# Substitutions in a nanobody against a DUF427 domain-containing protein

The target is a DUF427 domain-containing protein from Dikarya.

Target sequence: MSCATAKIGKTVLAKTDQWECVEGNVYFPRSSLQDSTGAFSLVKCDASTHCPWKGKASYYDIVIAETETVISEAAWYYEEPYKAAQNIKDYIAFYKNKVDVVVVVE

Starting nanobody, numbered sequentially along the chain: QVQLVESGGGLVRTGGSLRLSCAASGSIASIRPIKWYRQAPGLQREWIATILRTRPPMYASSVEGRFTGSRENEETVYLYLNNLEPEDTAVYYCEVSDLELGVDYWGQGTQVTVSS

Structure prediction before any mutation:
């Protein structure tokens, strides 16, 4: 059974059996976010970047509720990706140096 | 020891407002986030808000924009319920976690009933 998981310490941010992989990054559907427990929050920040074929990326800081720790600019998404990247529209990717992203493929 | 007491529930009509209070006492209650949950009859308990100590509160999407949390002091938090709908009818609980012991402390709850 294949599964992708994103977590910080013991806090699970996302878990899914269906994701997109683009340029080595795991893109999680928004429905896979484990944000219904109050363990963390995604806070949109002012950072953005631009990819010539994916479009403009917007960024989130991640706030861990129990420690009130902020992981700055730890996640990104494409709200209006270009045509070649429509498969990841609104999906969330996390920087692997800030978030523990694990994929298990069977 | 941690003790939590909710209050402020009642019967209101659709569109009405209430202010819930959570009085939390004990060694960890003053240094931990205080969470609000609710449970409607026959449903699982649902997280709705977390009142942080140093950052703006967190909200579940189901209540964001309508409910507002605030901290009065280290032991007391409020949850303002605005634009109430019949679907908001539930027992509202506050909770604090002791991460070292792995134990959650809950209040006994306060009933909110929204009539159409």

All structures and binding effects described here are computed, not measured.

## Glutamate 100 to aspartate

The binder's Glu100, in CDR3, has no steady target contact. Does shortening it matter?

Result: Predicted affinity is essentially unchanged, and the starting design remains the incumbent, the best so far. Asp100 makes no steady contact either. Binder Lys35 loses its salt bridge to target Glu66, at no evident cost.

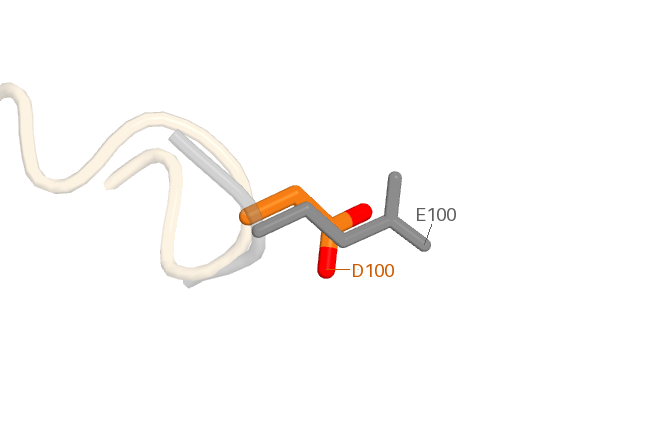
Glutamate 100 to aspartate, with no target residue near enough to draw; close-ups show old side chains in gray, new ones in orange and target residues in blue. In every panel, a dashed line is a polar contact in that particular model; the description keeps to bonds found in a majority of the models.

## Proline 33 to lysine

In the binder's CDR1, Pro33 rests against target Glu66. Would a positive charge suit this spot?

Result: The variant is a far poorer predicted binder and is dropped. It has no reliable docked position. Despite the nearby acid, proline's compact shape or backbone rigidity may matter more than charge pairing.

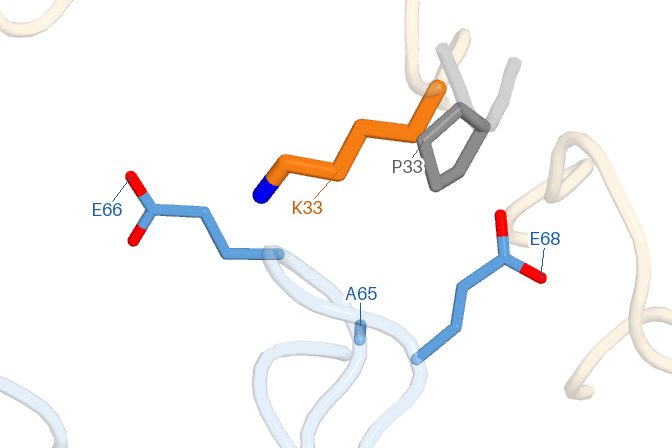
Proline 33 to lysine, with target Ala65, Glu66 and Glu68.

## Alanine 29 to serine, methionine 58 to phenylalanine

Binder Ala29, in CDR1, has no steady contact, while Met58, in CDR2, lies against target Phe40, Ser41, Val63 and Ala65. What do a hydroxyl and an aromatic ring bring?

Result: Predicted affinity increases greatly, and this variant becomes the incumbent. Ser29 stays clear of the target, and Phe58 covers the same residues as methionine. Binder Pro33 gains target Ala65, and binder Lys35 trades its salt bridge for a hydrogen bond to the target's Thr37 backbone and contact with Gly38. A rigid ring plausibly fills the largely hydrophobic patch better, though the two substitutions cannot be credited separately.

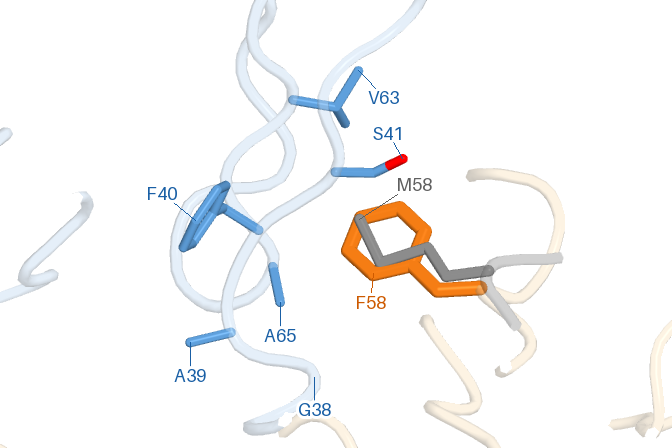
Methionine 58 to phenylalanine, with target Gly38, Ala39, Phe40, Ser41, Val63 and Ala65.

## Leucine 52 to asparagine, leucine 99 to aspartate

Binder Leu52 (CDR2) touches target Ala65 and Glu68, and Leu99 (CDR3) touches target Lys10 and Glu66. Can polar residues take their places?

Result: The pair is predicted to weaken binding severely and is rejected. No convincing complex emerges. Lost hydrophobic packing could be responsible, as could repulsion between the new aspartate and target Glu66.

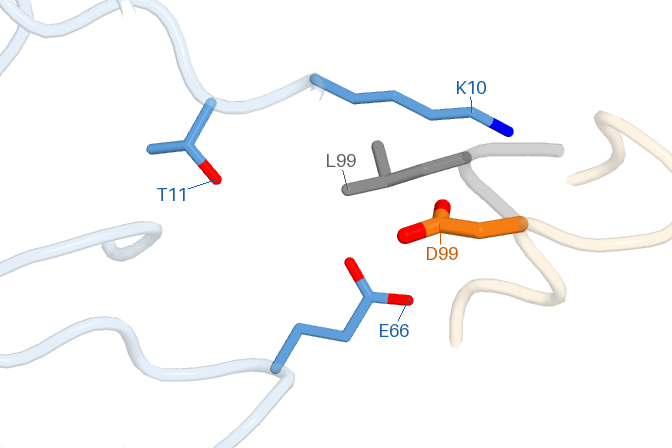
Leucine 99 to aspartate, with target Lys10, Thr11 and Glu66.

## Arginine 55 to valine, phenylalanine 58 to isoleucine

The binder's Arg55, in CDR2, leans on target Glu68 and hydrogen-bonds with it through backbone atoms, while Phe58 covers the patch around target Phe40. How do branched aliphatic residues compare?

Result: Predicted affinity decreases sharply, so the incumbent stays. Val55 loses the hydrogen bonds and only grazes target Val63, Glu68 and Val70. Ile58 exchanges target Ala65 for Gly38, and binder Pro33 and Lys35 lose their packing. The shorter side chains appear to loosen the whole interface.

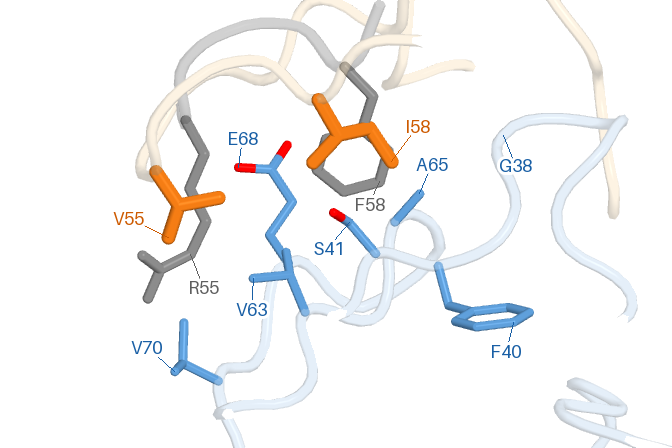
Arginine 55 to valine and phenylalanine 58 to isoleucine, with target residues including Phe40, Val63, Glu68 and Val70.

## Leucine 52 to isoleucine, threonine 54 to valine

Binder Leu52 sits against target Ala65 and Glu68, and Thr54, also in CDR2, hydrogen-bonds to Glu68 through both backbone and side chain. Is similar size enough?

Result: This is a poorer predicted binder and is set aside. Ile52 keeps leucine's partners, but Val54 merely touches target Glu68. Binder Pro33 slips off target Glu66, and binder Lys35 off target Gly38. Losing threonine's hydroxyl is a likely cause, although isoleucine may contribute.

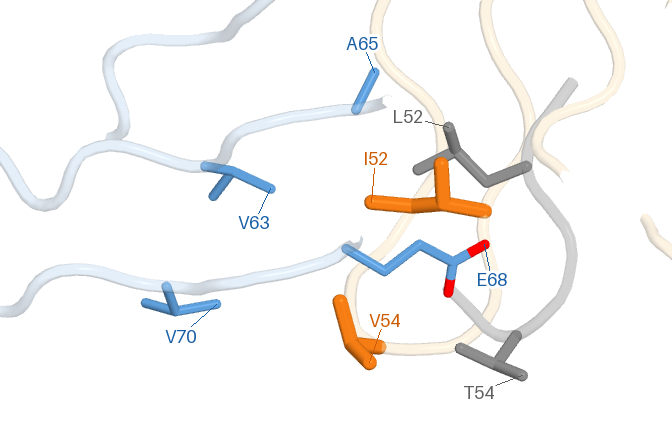
Leucine 52 to isoleucine and threonine 54 to valine, with target Val63, Ala65, Glu68 and Val70.

## Leucine 52 to tyrosine, arginine 53 to phenylalanine

Next to Leu52 and its contacts with target Ala65 and Glu68, binder Arg53 hydrogen-bonds to Glu68 through its backbone. What happens when both turn aromatic?

Result: Predicted affinity decreases steeply, and neither substitution is kept. The binder's placement becomes uncertain. The rings may crowd the loop, and a positive charge near an acidic stretch of the target is also gone.

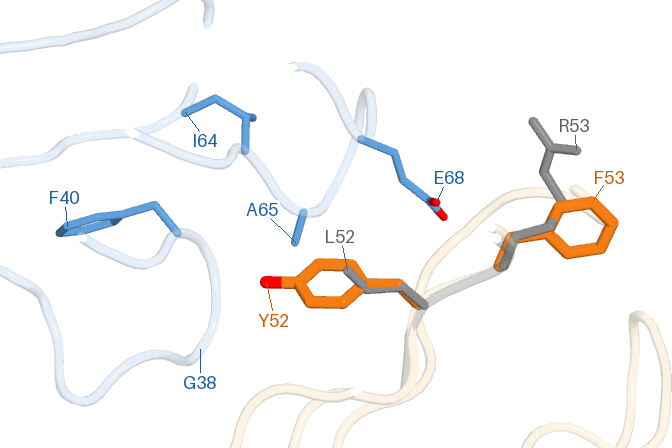
Leucine 52 to tyrosine and arginine 53 to phenylalanine, laid onto the earlier design's pose, with target residues including Ala65 and Glu68.

## Arginine 32 to lysine, phenylalanine 58 to valine

Binder Arg32, in CDR1, lacks a steady contact, whereas Phe58 spans target Phe40, Ser41, Val63 and Ala65. How do smaller side chains fare?

Result: The variant is a much poorer predicted binder, leaving the incumbent in place. No dependable binding mode is found. Valine is probably too small for the patch, but lysine's share is unknown.

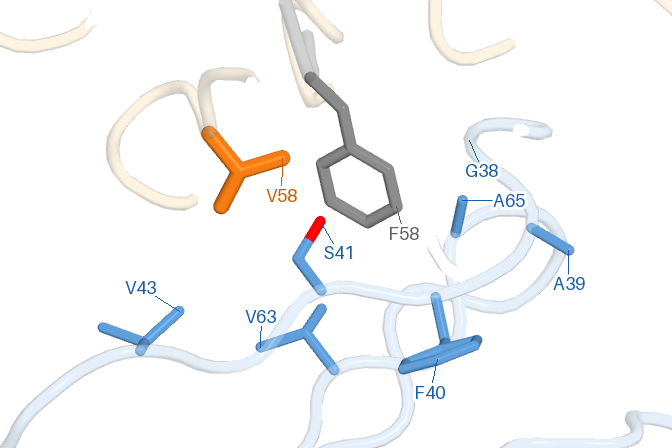
Phenylalanine 58 to valine, with target residues including Phe40, Ser41, Val63 and Ala65.

## Arginine 32 to tyrosine

Binder Arg32 has no lasting partner on the target. Does an aromatic ring here change anything?

Result: The substitution is predicted to strengthen binding, and it joins Ser29 and Phe58 in the new incumbent. Tyr32 has no steady partner either, so the contacts do not explain the gain.

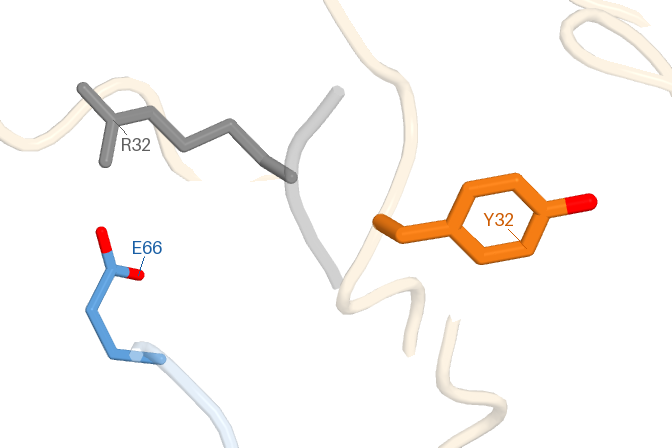
Arginine 32 to tyrosine, with target Glu66.

## Leucine 52 to asparagine

Binder Leu52 still meets target Ala65 and Glu68. What does asparagine do on its own?

Result: Predicted affinity decreases drastically, and leucine stays. The variant lacks a trustworthy pose. An amide of similar size seems unable to replace nonpolar packing, which could by itself explain the earlier loss alongside Asp99.

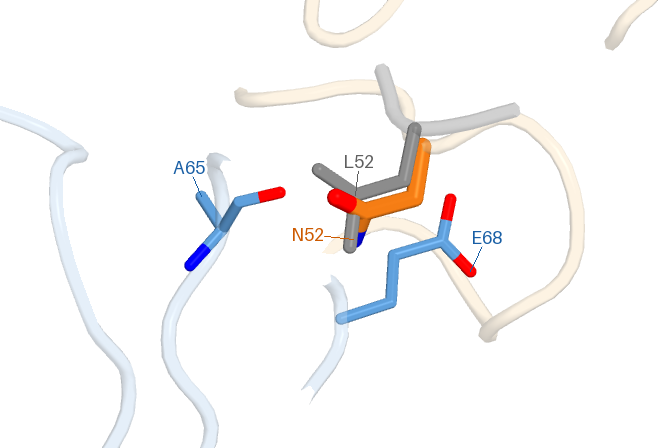
Leucine 52 to asparagine, with target Ala65 and Glu68.

## Proline 33 to arginine, lysine 35 to asparagine

Binder Pro33 touches target Ala65 and Glu66, while Lys35, also in CDR1, bonds to the target's Thr37 backbone and lies against Gly38. Can the positive charge move from 35 to 33?

Result: The pair is predicted to weaken binding greatly and is discarded. Docking is again unreliable. This echoes Lys33, suggesting that long cationic side chains fit poorly there, though Asn35 may add to the loss.

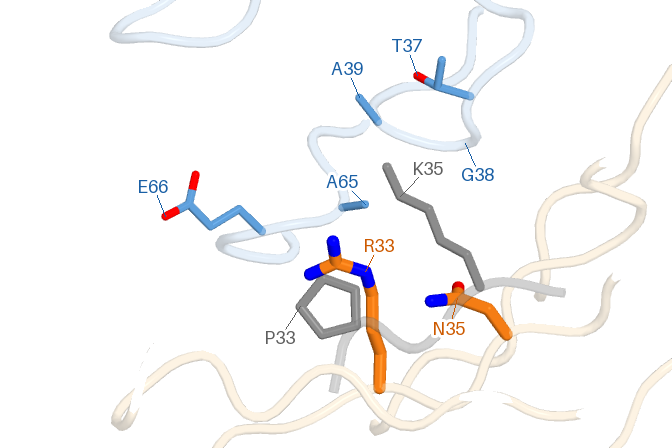
Proline 33 to arginine and lysine 35 to asparagine, with target Thr37, Gly38, Ala39, Ala65 and Glu66.

## Phenylalanine 58 to leucine

The binder's Phe58 bridges target Phe40 and Ser41 on one side and Val63 and Ala65 on the other. Will another hydrophobic residue serve?

Result: With leucine, the design is a far poorer predicted binder, so phenylalanine remains. Leu58 reaches only target Phe40 and Ser41. This lone substitution suggests that the position needs breadth as well as hydrophobicity.

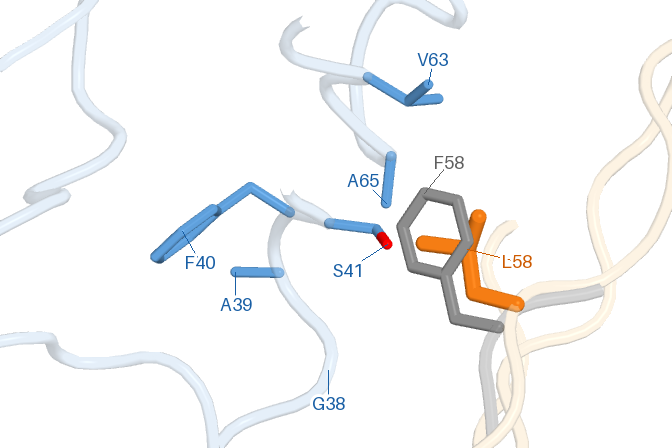
Phenylalanine 58 to leucine, with target Gly38, Ala39, Phe40, Ser41, Val63 and Ala65.

## Phenylalanine 58 to methionine, leucine 99 to asparagine

Binder Phe58 covers the patch around target Phe40, and Leu99 rests on target Glu66. What follows from restoring methionine and adding an amide?

Result: Predicted affinity decreases substantially, and the incumbent holds. Met58 keeps phenylalanine's partners and Asn99 hydrogen-bonds to target Glu66, but binder Arg55 loses its bond to the target's Glu68 backbone. The outcome fits a preference for the ring at 58, without proving it.

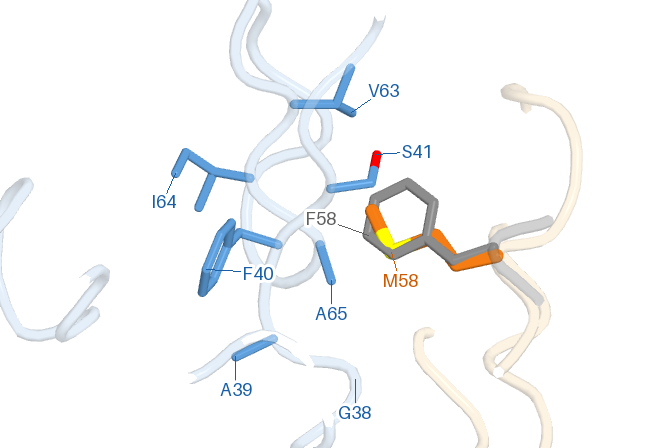
Phenylalanine 58 to methionine, with target residues including Phe40, Ser41, Val63 and Ala65.

## Leucine 52 to serine

Binder Leu52 nestles against target Ala65 and Glu68. How does a small hydroxyl side chain perform there?

Result: Serine is predicted to weaken binding severely and is not adopted. As with asparagine, no credible arrangement emerges. Of the replacements tried, only isoleucine preserves a pose, pointing to a need for a medium-sized aliphatic residue.

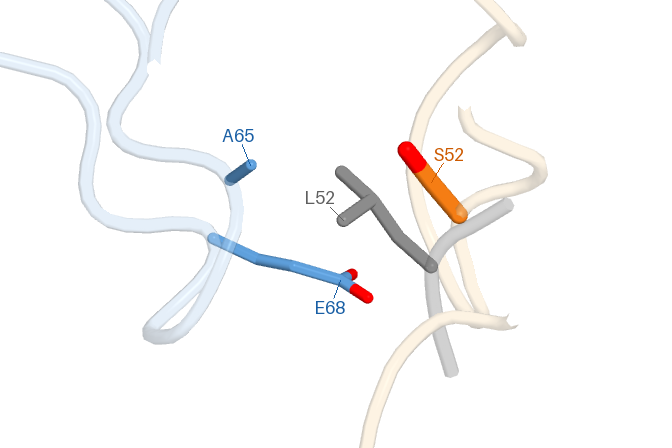
Leucine 52 to serine, with target Ala65 and Glu68.

## Leucine 99 to histidine

The binder's Leu99 contacts target Glu66. What does a polar ring do in its place?

Result: Predicted affinity holds about level, and the incumbent keeps leucine. His99 rests on the same glutamate, so this contact apparently does not require a purely nonpolar side chain.

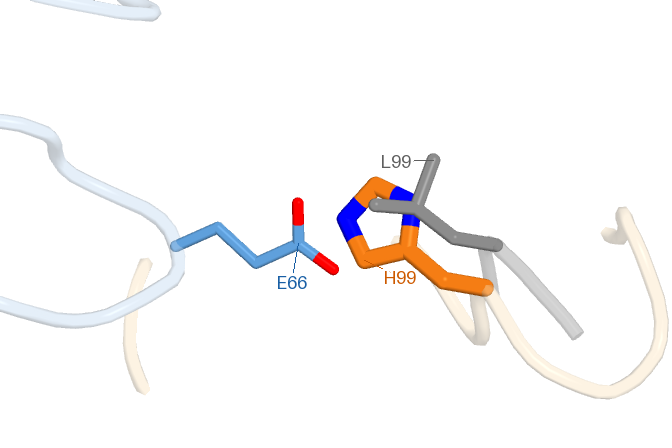
Leucine 99 to histidine, with target Glu66.

## Arginine 55 to lysine, phenylalanine 58 to isoleucine

Binder Arg55 hydrogen-bonds to target Glu68 and lies along it and Val70, while Phe58 covers the neighbouring patch. How does isoleucine fare when position 55 stays long and positive?

Result: The variant is a poorer predicted binder and is passed over. Lys55 preserves arginine's contacts, but Ile58 loses target Val63 and Ala65, the likelier cause. The drop is milder than with Val55, hinting that length or charge helps at 55, although the incumbent has since changed.

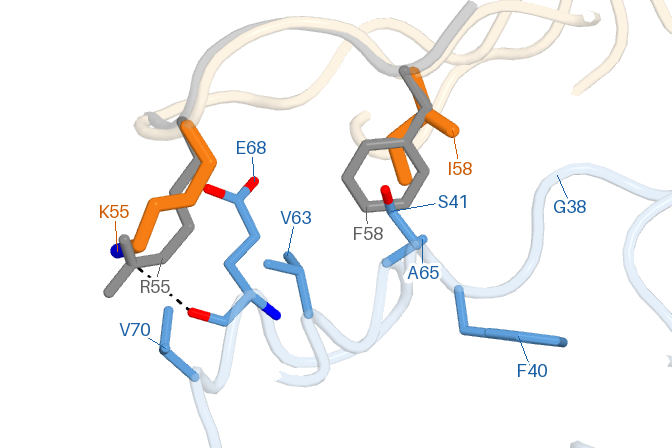
Arginine 55 to lysine and phenylalanine 58 to isoleucine, with target residues including Phe40, Val63, Glu68 and Val70.

## Proline 33 to tyrosine, lysine 35 to asparagine

Binder Pro33 meets target Ala65 and Glu66, and Lys35 engages target Thr37 and Gly38. What happens with an aromatic ring and a short amide?

Result: Predicted affinity decreases, and the incumbent stands. Tyr33 retains proline's partners, while Asn35 loses the hydrogen bond and only brushes target Thr37 and Gly38, probably for lack of reach. Tyrosine seems better tolerated at 33 than arginine.

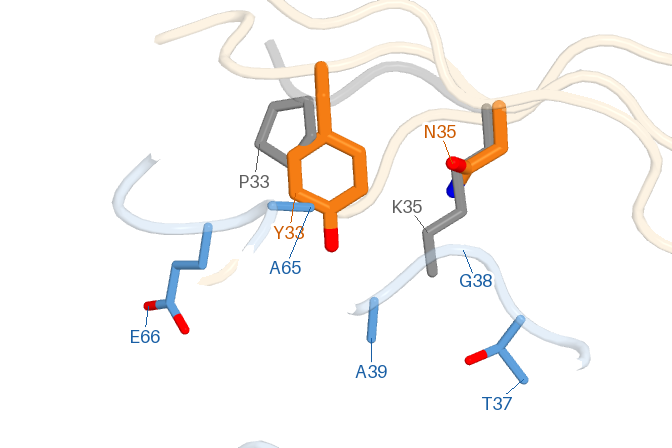
Proline 33 to tyrosine and lysine 35 to asparagine, with target Thr37, Gly38, Ala39, Ala65 and Glu66.

## The final design and what the target wants

The best design combines alanine 29 to serine, arginine 32 to tyrosine and methionine 58 to phenylalanine. It is a far better predicted binder than the start, with a moderately confident modelled interface.

Final sequence: QVQLVESGGGLVRTGGSLRLSCAASGSISSIYPIKWYRQAPGLQREWIATILRTRPPFYASSVEGRFTGSRENEETVYLYLNNLEPEDTAVYYCEVSDLELGVDYWGQGTQVTVSS

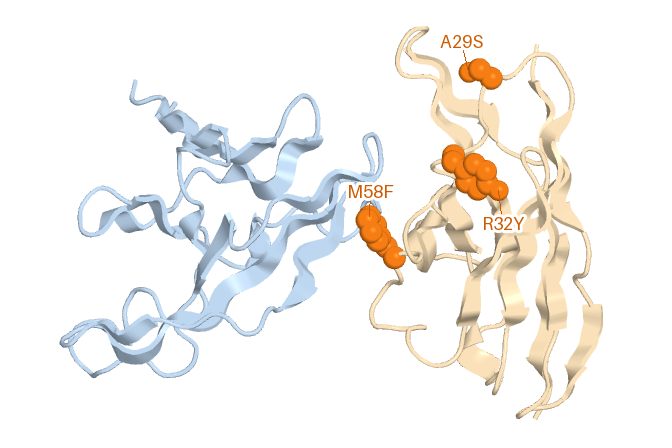
The whole final complex, with the target in pale blue, the binder in pale orange and side chains that differ from the start as orange spheres.

The predictions favor an interface built on the binder's CDR2: a broad aromatic ring at 58 over target Phe40, Ser41, Val63 and Ala65, and leucine at 52 against target Ala65 and Glu68. Binder residues 53 to 55 hold Glu68 with backbone hydrogen bonds, apparently helped by a hydroxyl at 54 and a long, positive side chain at 55.

Around this core, they favor keeping the binder's compact Pro33 and long Lys35, with Tyr32 helping for unclear reasons. Binder Trp47 and Thr50 also contact the target loop around Gly38 but are untested. Position 99 accepts histidine, and 100 accepts aspartate. The changes to avoid are smaller aliphatic residues at 58, polar residues at 52 and long cationic residues at 33, even with a target glutamate close by.